# Side-chain replacements in a minibinder against Azr_1

The target was Azr_1, a protein from Bacillota. Its binding site combined a hydrophobic loop and neighbouring helix, a strand with accessible backbone groups, and a cluster of polar residues.

Target sequence: MHYVAIVGSNSKTSLNRRLAAAIAKRYGTDDVTIDVLTLNDLPMYNVDDELTPAQVVIDFKQAVKAADGVIWVTPEYNHSIPGVLKNAIDWLSRVDKVMIGKPSMIMGTTPGFLGTIHAQLHLRDILFAMQSPVLMGNDVMVGGGHAKLDADNNITDAGTNDWLDTVMPNFKAFVAAHQ

Starting minibinder, 94 residues: SNLSPAEIKRLAKAQKRKIAAAVKEIFKKYGIDPEKDVRAILEGDDNKPDYLNETLQRAVKDQISRADLERLVKLLTRLDDLYAERDGEDYYWD

Computed backbone of the complex, before any changes:
Amino acid sequence: MHYVAIVGSNSKTSLNRRLAAAIAKRYGTDDVTIDVLTLNDLPMYNVDDELTPAQVVIDFKQAVKAADGVIWVTPEYNHSIPGVLKNAIDWLSRVDKVMIGKPSMIMGTTPGFLGTIHAQLHLRDILFAMQSPVLMGNDVMVGGGHAKLDADNNITDAGTNDWLDTVMPNFKAFVAAHQ
Amino acid sequence: SNLSPAEIKRLAKAQKRKIAAAVKEIFKKYGIDPEKDVRAILEGDDNKPDYLNETLQRAVKDQISRADLERLVKLLTRLDDLYAERDGEDYYWD
Repeated sequence: MHYVAIVGSNSKTSLNRRLAAAIAKRYGTDDVTIDVLTLNDLPMYNVDDELTPAQVVIDFKQAVKAADGVIWVTPEYNHSIPGVLKNAIDWLSRVDKVMIGKPSMIMGTTPGFLGTIHAQLHLRDILFAMQSPVLMGNDVMVGGGHAKLDADNNITDAGTNDWLDTVMPNFKAFVAAHQ
Repeated sequence: SNLSPAEIKRLAKAQKRKIAAAVKEIFKKYGIDPEKDVRAILEGDDNKPDYLNETLQRAVKDQISRADLERLVKLLTRLDDLYAERDGEDYYWD
């Protein structure tokens, strides 16, 4: 079984990139592979280009298409998802609409206590419109994220690990049910 | 603002009481014991309220409805705004 974790940040110091790396490290097993995808090289979506997209767009869409499930790891910018994440979604939603029927789960982390929940609620609505089934009731909001990730991108908070250890098997079952 | 620091404190305390009562109502609806959450809202660390993330995460674990989750998020967002204004602390959004 193969997942992609899409990180909604272009920043090399992003806490959410570190969370994605930690997820791939802890939950990448013999029978589950997790590739972290970043969005740095995607050009701005333009409808004029959707039939002749740059190779980086083709490669990104193919990586998502080949995955059995998608883990969305989103920062929160202005109570919503970042513009770079919406841009990636716009590419995924057109021509070859790779998210139709593709299972998703959502997570994020903040230094404060909300754990990107506003962005996650918006992303639920976006994924619903894209016809991606979303694993509901298993959302992951990691508040105080600086204190919960060590320098090697291990999750050090017991409560966070306990919840993830519940959610990730649920996602595996959810993905299997939508194959 | 036209409000004194003392008036701001009094209004924040009154808002915390309203938020705690509303969280209690939501959790009672699902048979969830609200005692830790109410105490955390009323008496928690006013600089770094990690306990409020636990409140949010418990709501997801117990699978409350979308409508009640949105209500809870609005309540906790109001509380977060009180802390940010009170402390002058910037929240990093990445």

All structures and outcomes here were model predictions, not experimental results.

At the start, binder helix 3 lay against target F113, M141 and W163. Helix 4 reached from target F113 to the helix bearing I117, H118, L121 and D125, and the binder's C-terminal tail met target S9, S14, N16, E76 and Y77. Each variant was made from the running best and compared with it.

## V60A/R66E/E70K/Y91F

For binding to the target, V60A/R66E/E70K/Y91F was predicted to be highly detrimental. Binder V60 had rested on target G137, D139 and M141, and binder R66 had formed a salt bridge with target D125. Binder E70 and Y91 had only grazed the site.

The variant could not be placed reliably. Alanine may have left a gap and glutamate may have repelled D125, but these effects could not be separated.

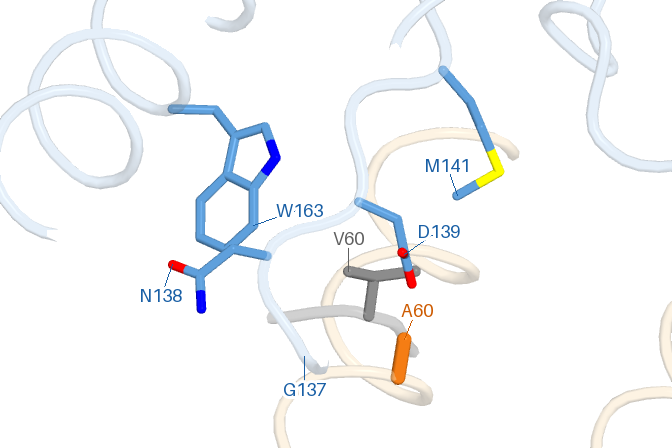
Binder V60A near target G137, D139 and M141, with the old side chain gray, the new one orange and target residues blue. Dashes in these pictures mark polar contacts in a single prediction; the description keeps to bonds found in a majority of the models.

## L56Y

When L56Y was introduced, the predicted verdict for binding was severe impairment. Binder L56, on helix 3, had nestled among target L114, I117 and M141. The variant gave no dependable pose, but tyrosine's large, rigid ring and polar hydroxyl probably suited this hydrophobic space poorly.

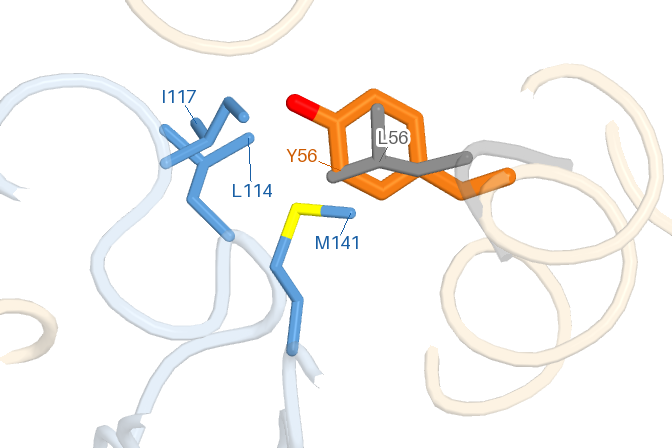
Binder L56Y with target L114, I117 and M141.

## N53M/Q57E/K61M/D80I

Frankly, N53M/Q57E/K61M/D80I looked like a large step backward in the prediction. Binder N53 had hydrogen-bonded to the target backbone at F113 and M141, and Q57 at D139 and M141. Binder K61 had leaned on target W163, and D80 on target F113 and L114.

No trustworthy complex emerged. Methionine and charged glutamate side chains cannot donate hydrogen bonds as amides do, a plausible cause, although no replacement was tested alone.

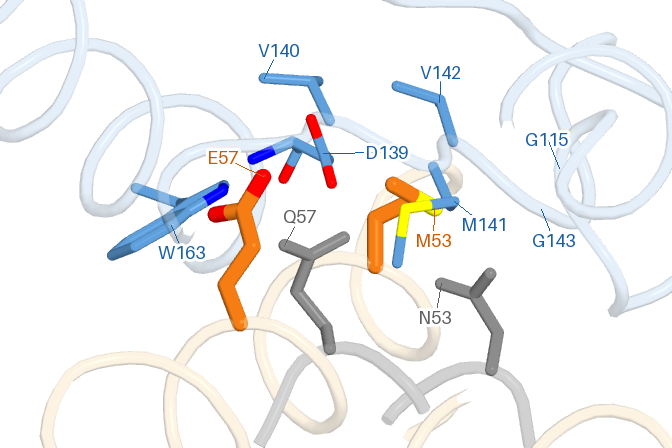
Binder N53M/Q57E, laid onto the earlier design's pose, near target D139, M141, G143 and W163.

## S4T/D80N/Y83N/W93A

Carrying S4T/D80N/Y83N/W93A, the modelled complex appeared more stable than the running best. In the binder's tail, A93 kept tryptophan's backbone hydrogen bond with target E76 and also touched target T110. Binder N80 stayed against target F113 but left L114, while positions 4 and 83 had no lasting contact before or after.

Binder P49 lost its packing on target F113, whereas E89 reached target L114, and Y91 and Y92 hydrogen-bonded to target N78. Removing the bulky tryptophan may have let the tail settle differently, but the credit belonged to the set. All four replacements were carried forward.

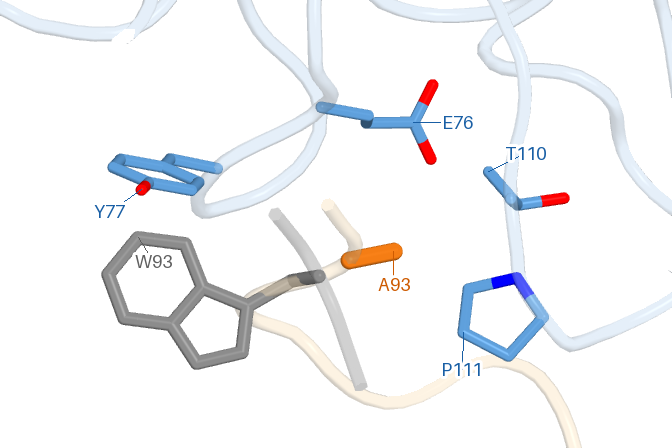
Binder W93A with target E76, Y77, T110 and P111.

## L56W/Q57L/D62L/D94T

Relative to the running best, L56W/Q57L/D62L/D94T was predicted to strongly disfavor complex formation. Binder D94 had hydrogen-bonded to target S9, S14, N16 and the L15 backbone, and binder D62 had touched target G137.

Without a reliable new pose, several explanations remained. Threonine lacked D94's side-chain carboxylate, leucine could not reproduce Q57's bond to the target M141 backbone, and tryptophan may have crowded position 56, as suspected for tyrosine.

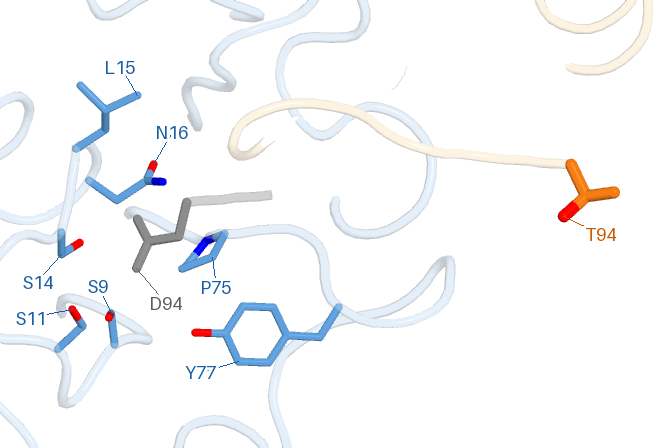
Binder D94T, laid onto the earlier design's pose, near target S9, S14, L15 and N16.

## N53E/K61E/E89N/Y92L

Modelled with the target, N53E/K61E/E89N/Y92L was seemingly a weaker binder. Binder E53 traded asparagine's bonds to the target backbone at F113, M141 and G143 for a bond to G144 and a salt bridge with target K148, which binder D50 lost. Binder N89 let go of the target's F113 loop, and L92 kept target Y77 but lost N78.

Although binder E61 gained target W163, L56 lost target I117 and M141. The new contacts apparently did not repay these combined losses.

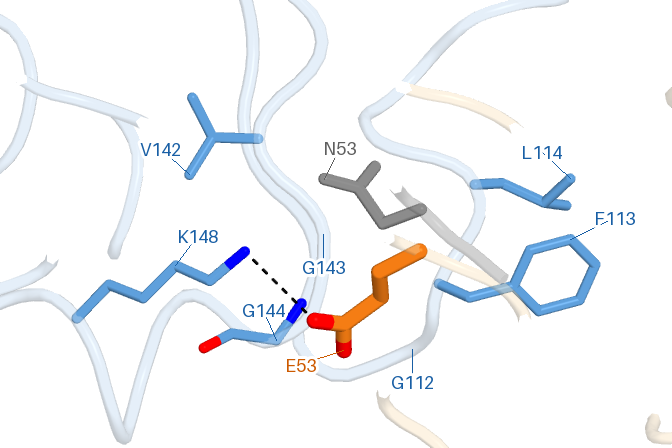
Binder N53E with target F113, G143, G144 and K148.

## R66I

For predicted binding, R66I was detrimental. On binder helix 4, arginine had lain along target L121 and paired with D125. Isoleucine did neither and merely brushed target R124, suggesting that this position needed reach, positive charge or both.

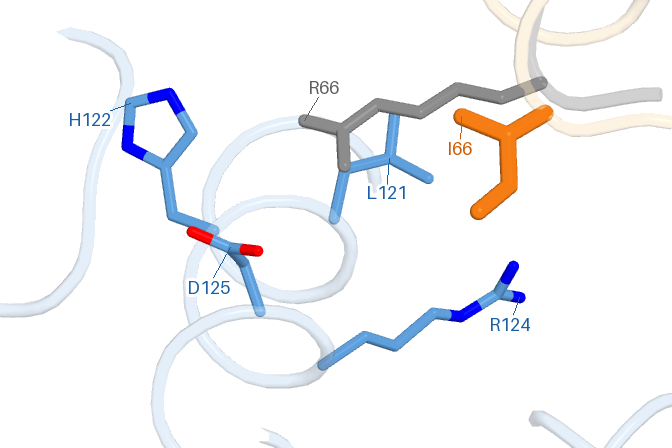
Binder R66I with target L121, R124 and D125.

## P49V/D50G/R66F/L69Y

With P49V/D50G/R66F/L69Y introduced, the computed verdict was a major impairment of binding. Binder D50 and R66 had formed salt bridges with target K148 and D125, respectively. Binder P49 had lightly touched target F113, and L69 target I117, L121 and R124.

The variant's placement was uncertain. Both charges were gone, glycine may have loosened helix 3, and the new rings may have crowded the target helix.

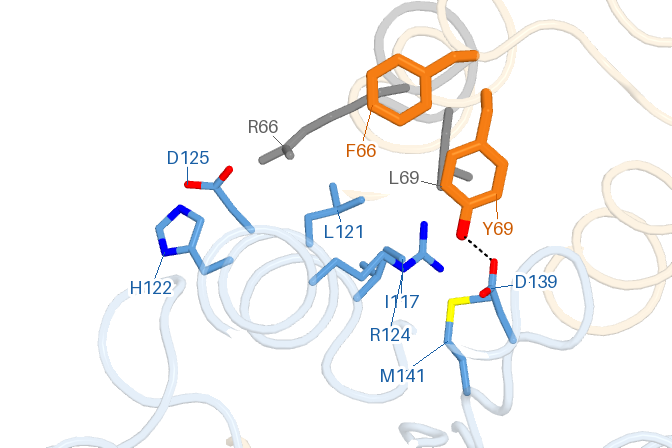
Binder L69Y/R66F near target I117, L121, R124 and D125.

## R66F

On its own, R66F looked like a step backward in predicted binding. Phenylalanine packed against target R124 and M136, giving up arginine's contacts with L121 and D125. Elsewhere, binder Q63 gained target G137 and E89 lost target L114. As with isoleucine, a hydrophobic side chain seemed a poor substitute for the charge pair. The preceding variant's larger drop implied that its other replacements also mattered.

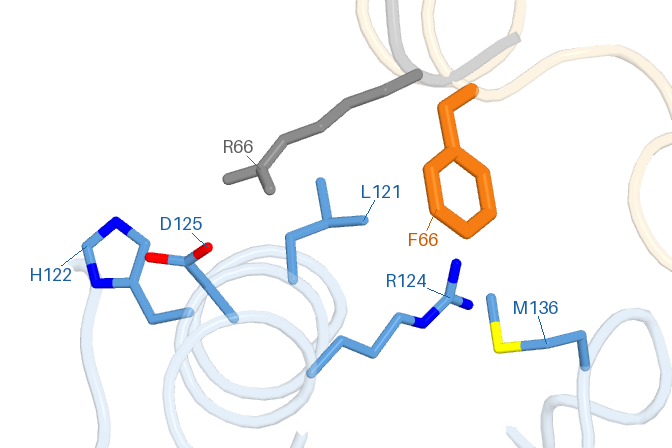
Binder R66F with target L121, R124, D125 and M136.

## A22L

With A22L, the modelled complex appeared far more stable than the running best. Position 22 lay on binder helix 1, where neither alanine nor leucine held any steady contact with the target. The pose shifted: binder P49, Q63 and T77 gained packing on target F113, G137 and L114, respectively, while N53 lost target G143 and E89 lost target L114.

Leucine may have improved packing within the binder and so repositioned its interface helices, though the contacts alone did not explain so large a gain. A22L was carried forward.

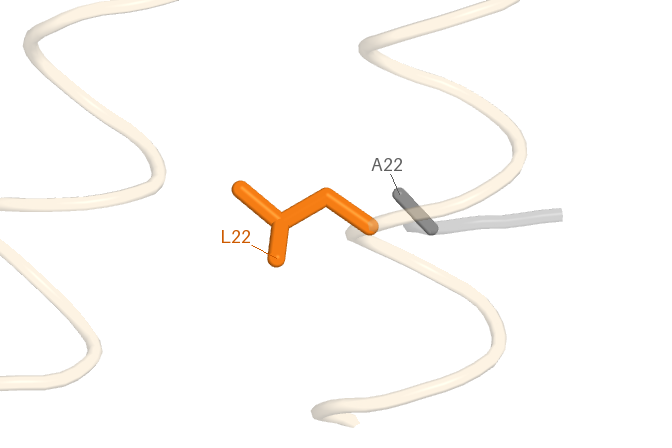
Binder A22L, with no target residue close enough to be drawn.

## L52Y/D90A/Y91I/D94Y

Compared with the running best, L52Y/D90A/Y91I/D94Y seemed to greatly disfavor complex formation in the model. Binder position 52 still touched target F113, but the tail lost much of its hold. Binder A90 and I91 no longer engaged the target's P111–G112 stretch, and Y92 left target E76 and L114.

Binder Y94 touched target P111 and bonded through its backbone to N16, but lacked aspartate's bonds to S9, S14 and L15. Losing that polar network probably contributed.

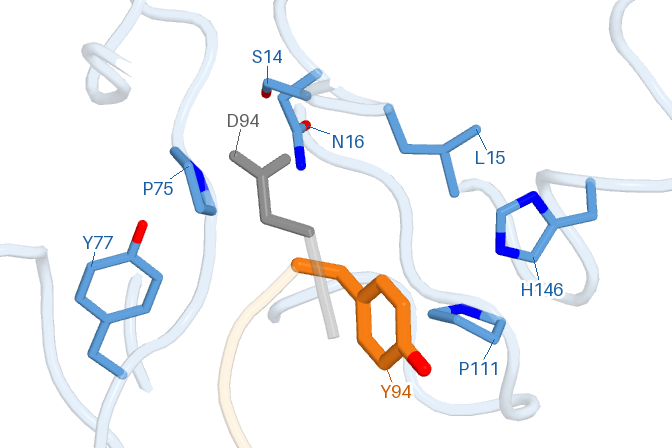
Binder D94Y with target S14, L15, N16 and P111.

## Y91H

In its modelled complex, Y91H was seemingly no different as a binder. Histidine kept tyrosine's packing and backbone-to-backbone hydrogen bond with target G112, losing only P111. Such a bond needs no particular side chain, which may explain the tolerance. The running best retained Y91.

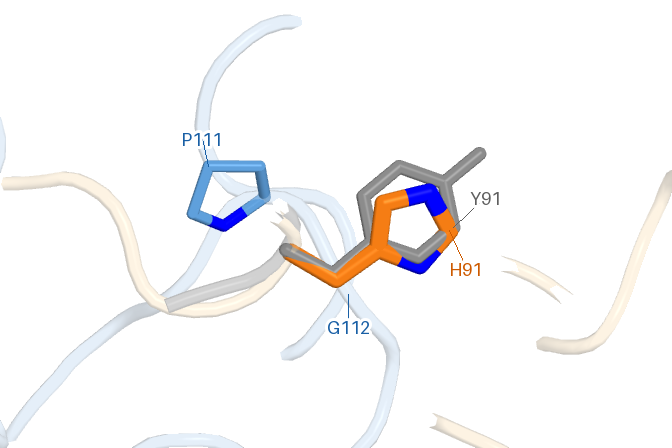
Binder Y91H with target P111 and G112.

## D50Q/V60L/L69E/T77Y

For binding, D50Q/V60L/L69E/T77Y was computed to be very detrimental. Binder T77, on helix 4, had packed against target L114 and H118 and hydrogen-bonded to the latter.

No convincing pose was obtained. Tyrosine may have been too large there, as may leucine where binder V60 had met target G137, D139 and M141. D50Q also removed the charge paired with target K148, and L69E put a charge where leucine had skimmed target L121 and R124.

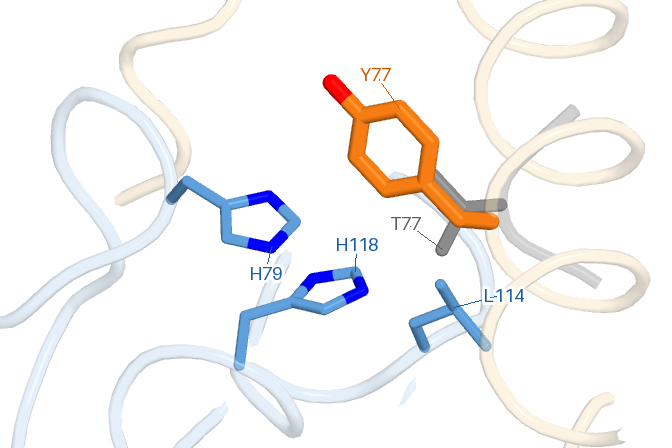
Binder T77Y with target H79, L114 and H118.

## D50Q/L52M/K61I/N80S

Once D50Q/L52M/K61I/N80S was introduced, the expected result was impaired binding. Binder Q50 lost the salt bridge to target K148, and I61 left target W163, only grazing G137. Binder S80 still packed against target F113 and L114 but lacked asparagine's bond to the F113 backbone, perhaps because serine was too short. Binder M52 preserved contact with F113. Any of the losses could have contributed.

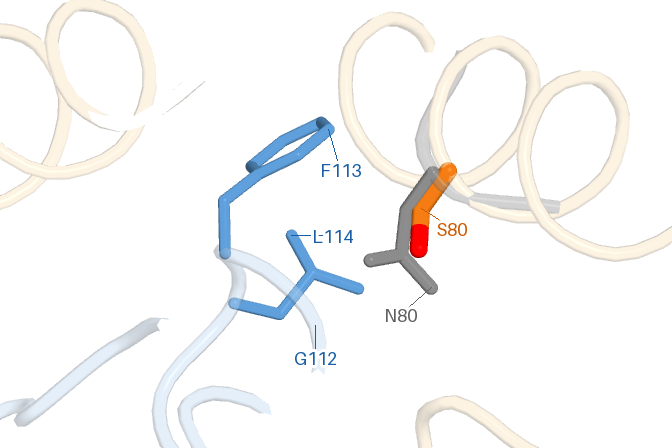
Binder N80S with target G112, F113 and L114.

## R66K

Honestly, R66K looked like a wash in the prediction. Lysine kept the salt bridge with target D125, shedding both arginine's packing on L121 and its proximity to the like-charged target R124. Beside the isoleucine and phenylalanine results, this pointed to positive charge as the useful feature. Arginine stayed in the running best.

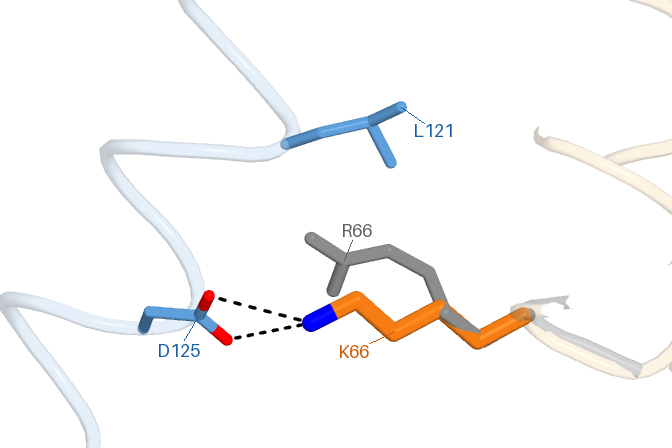
Binder R66K with target L121 and D125.

## N83F

Carrying N83F, the predicted complex appeared about as stable as the running best. On binder helix 4, phenylalanine turned a glancing contact with target F113 into packing, while binder Y91 lost target P111. These changes may have offset each other, and N83 was kept.

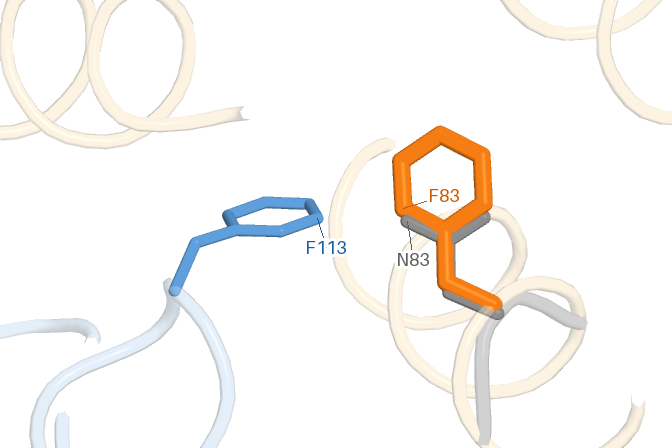
Binder N83F with target F113.

## L79P

Relative to the running best, L79P was predicted to sharply disfavor complex formation. Binder L79 had packed against target F113, whereas proline made no lasting contact. The pose moved, and binder N80 lost its bond to the F113 backbone and its packing on target L114. Proline lacks the backbone NH that helices use for hydrogen bonding, so it probably distorted helix 4.

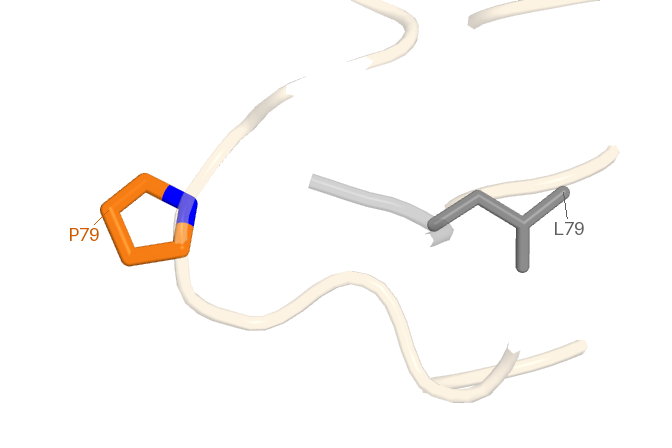
Binder L79P, with the old binder laid onto the new pose and no target residue near enough to draw.

## A84S

Modelled in complex with the target, A84S was seemingly a much weaker binder. Neither side chain at this helix 4 position steadily touched the target. Elsewhere, binder Q57 lost packing on target M141, and T77 lost target L114 and its hydrogen bond to H118, while binder N53 and Y92 gained target G143 and Y77, respectively.

These mixed changes did not readily explain the size of the drop. Serine's polarity and lower helix propensity may have unsettled the binder itself.

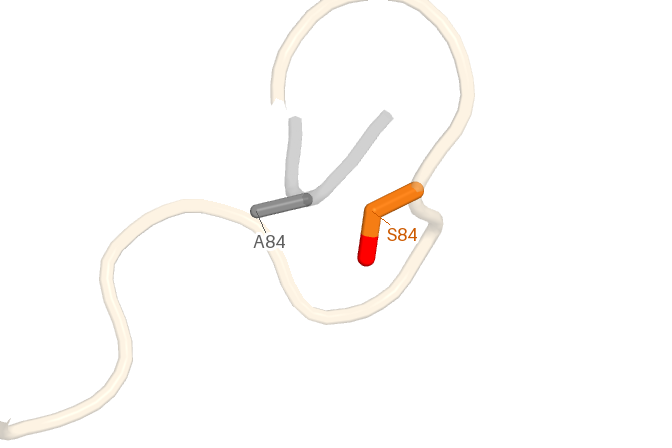
Binder A84S, with the old binder laid onto the new pose and no target residue near enough to draw.

## The resulting design

The overall best carried S4T/A22L/D80N/Y83N/W93A. It was predicted to bind far better than the start, with a confidently modelled interface.

Final sequence: SNLTPAEIKRLAKAQKRKIAALVKEIFKKYGIDPEKDVRAILEGDDNKPDYLNETLQRAVKDQISRADLERLVKLLTRLNDLNAERDGEDYYAD

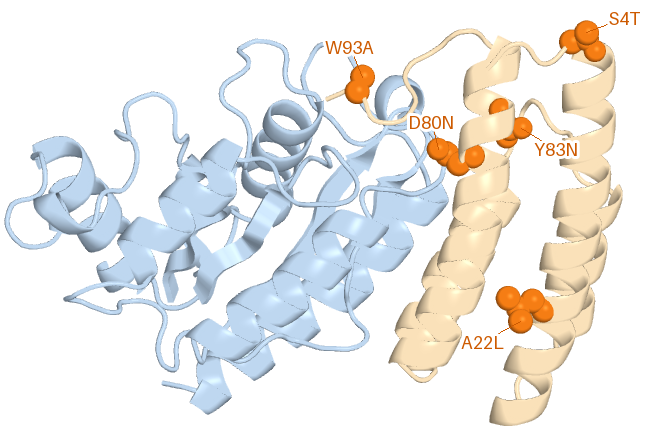
The whole final complex, with the target pale blue, the binder pale orange and side chains that differ from the start as orange spheres.

## What Azr_1 wants from a binder

The predictions favored close, largely aliphatic packing: binder P49, L52, L76 and L79 around target F113, and L56, V60 and V73 across the surface bearing target L114, I117 and M141. They also favored amides at binder 53, 57 and 80 bonding to the target backbone, threonine at 77 beside target H118, and aspartate at 94 among target S9, S14 and N16, although these polar positions were only varied in groups.

Binder 66 did best with arginine or lysine facing target D125. Evidence for an acid at binder 50, facing target K148, was less direct. Away from the interface, leucine was preferred at binder 22 and alanine at 84, while 83 tolerated phenylalanine and 91 histidine at its edge.

The predictions argued against a bulky aromatic at binder 56, a hydrophobic residue at 66, proline at 79, serine at 84, and sets of replacements that stripped hydrogen-bonding groups from helix 3 or the tail.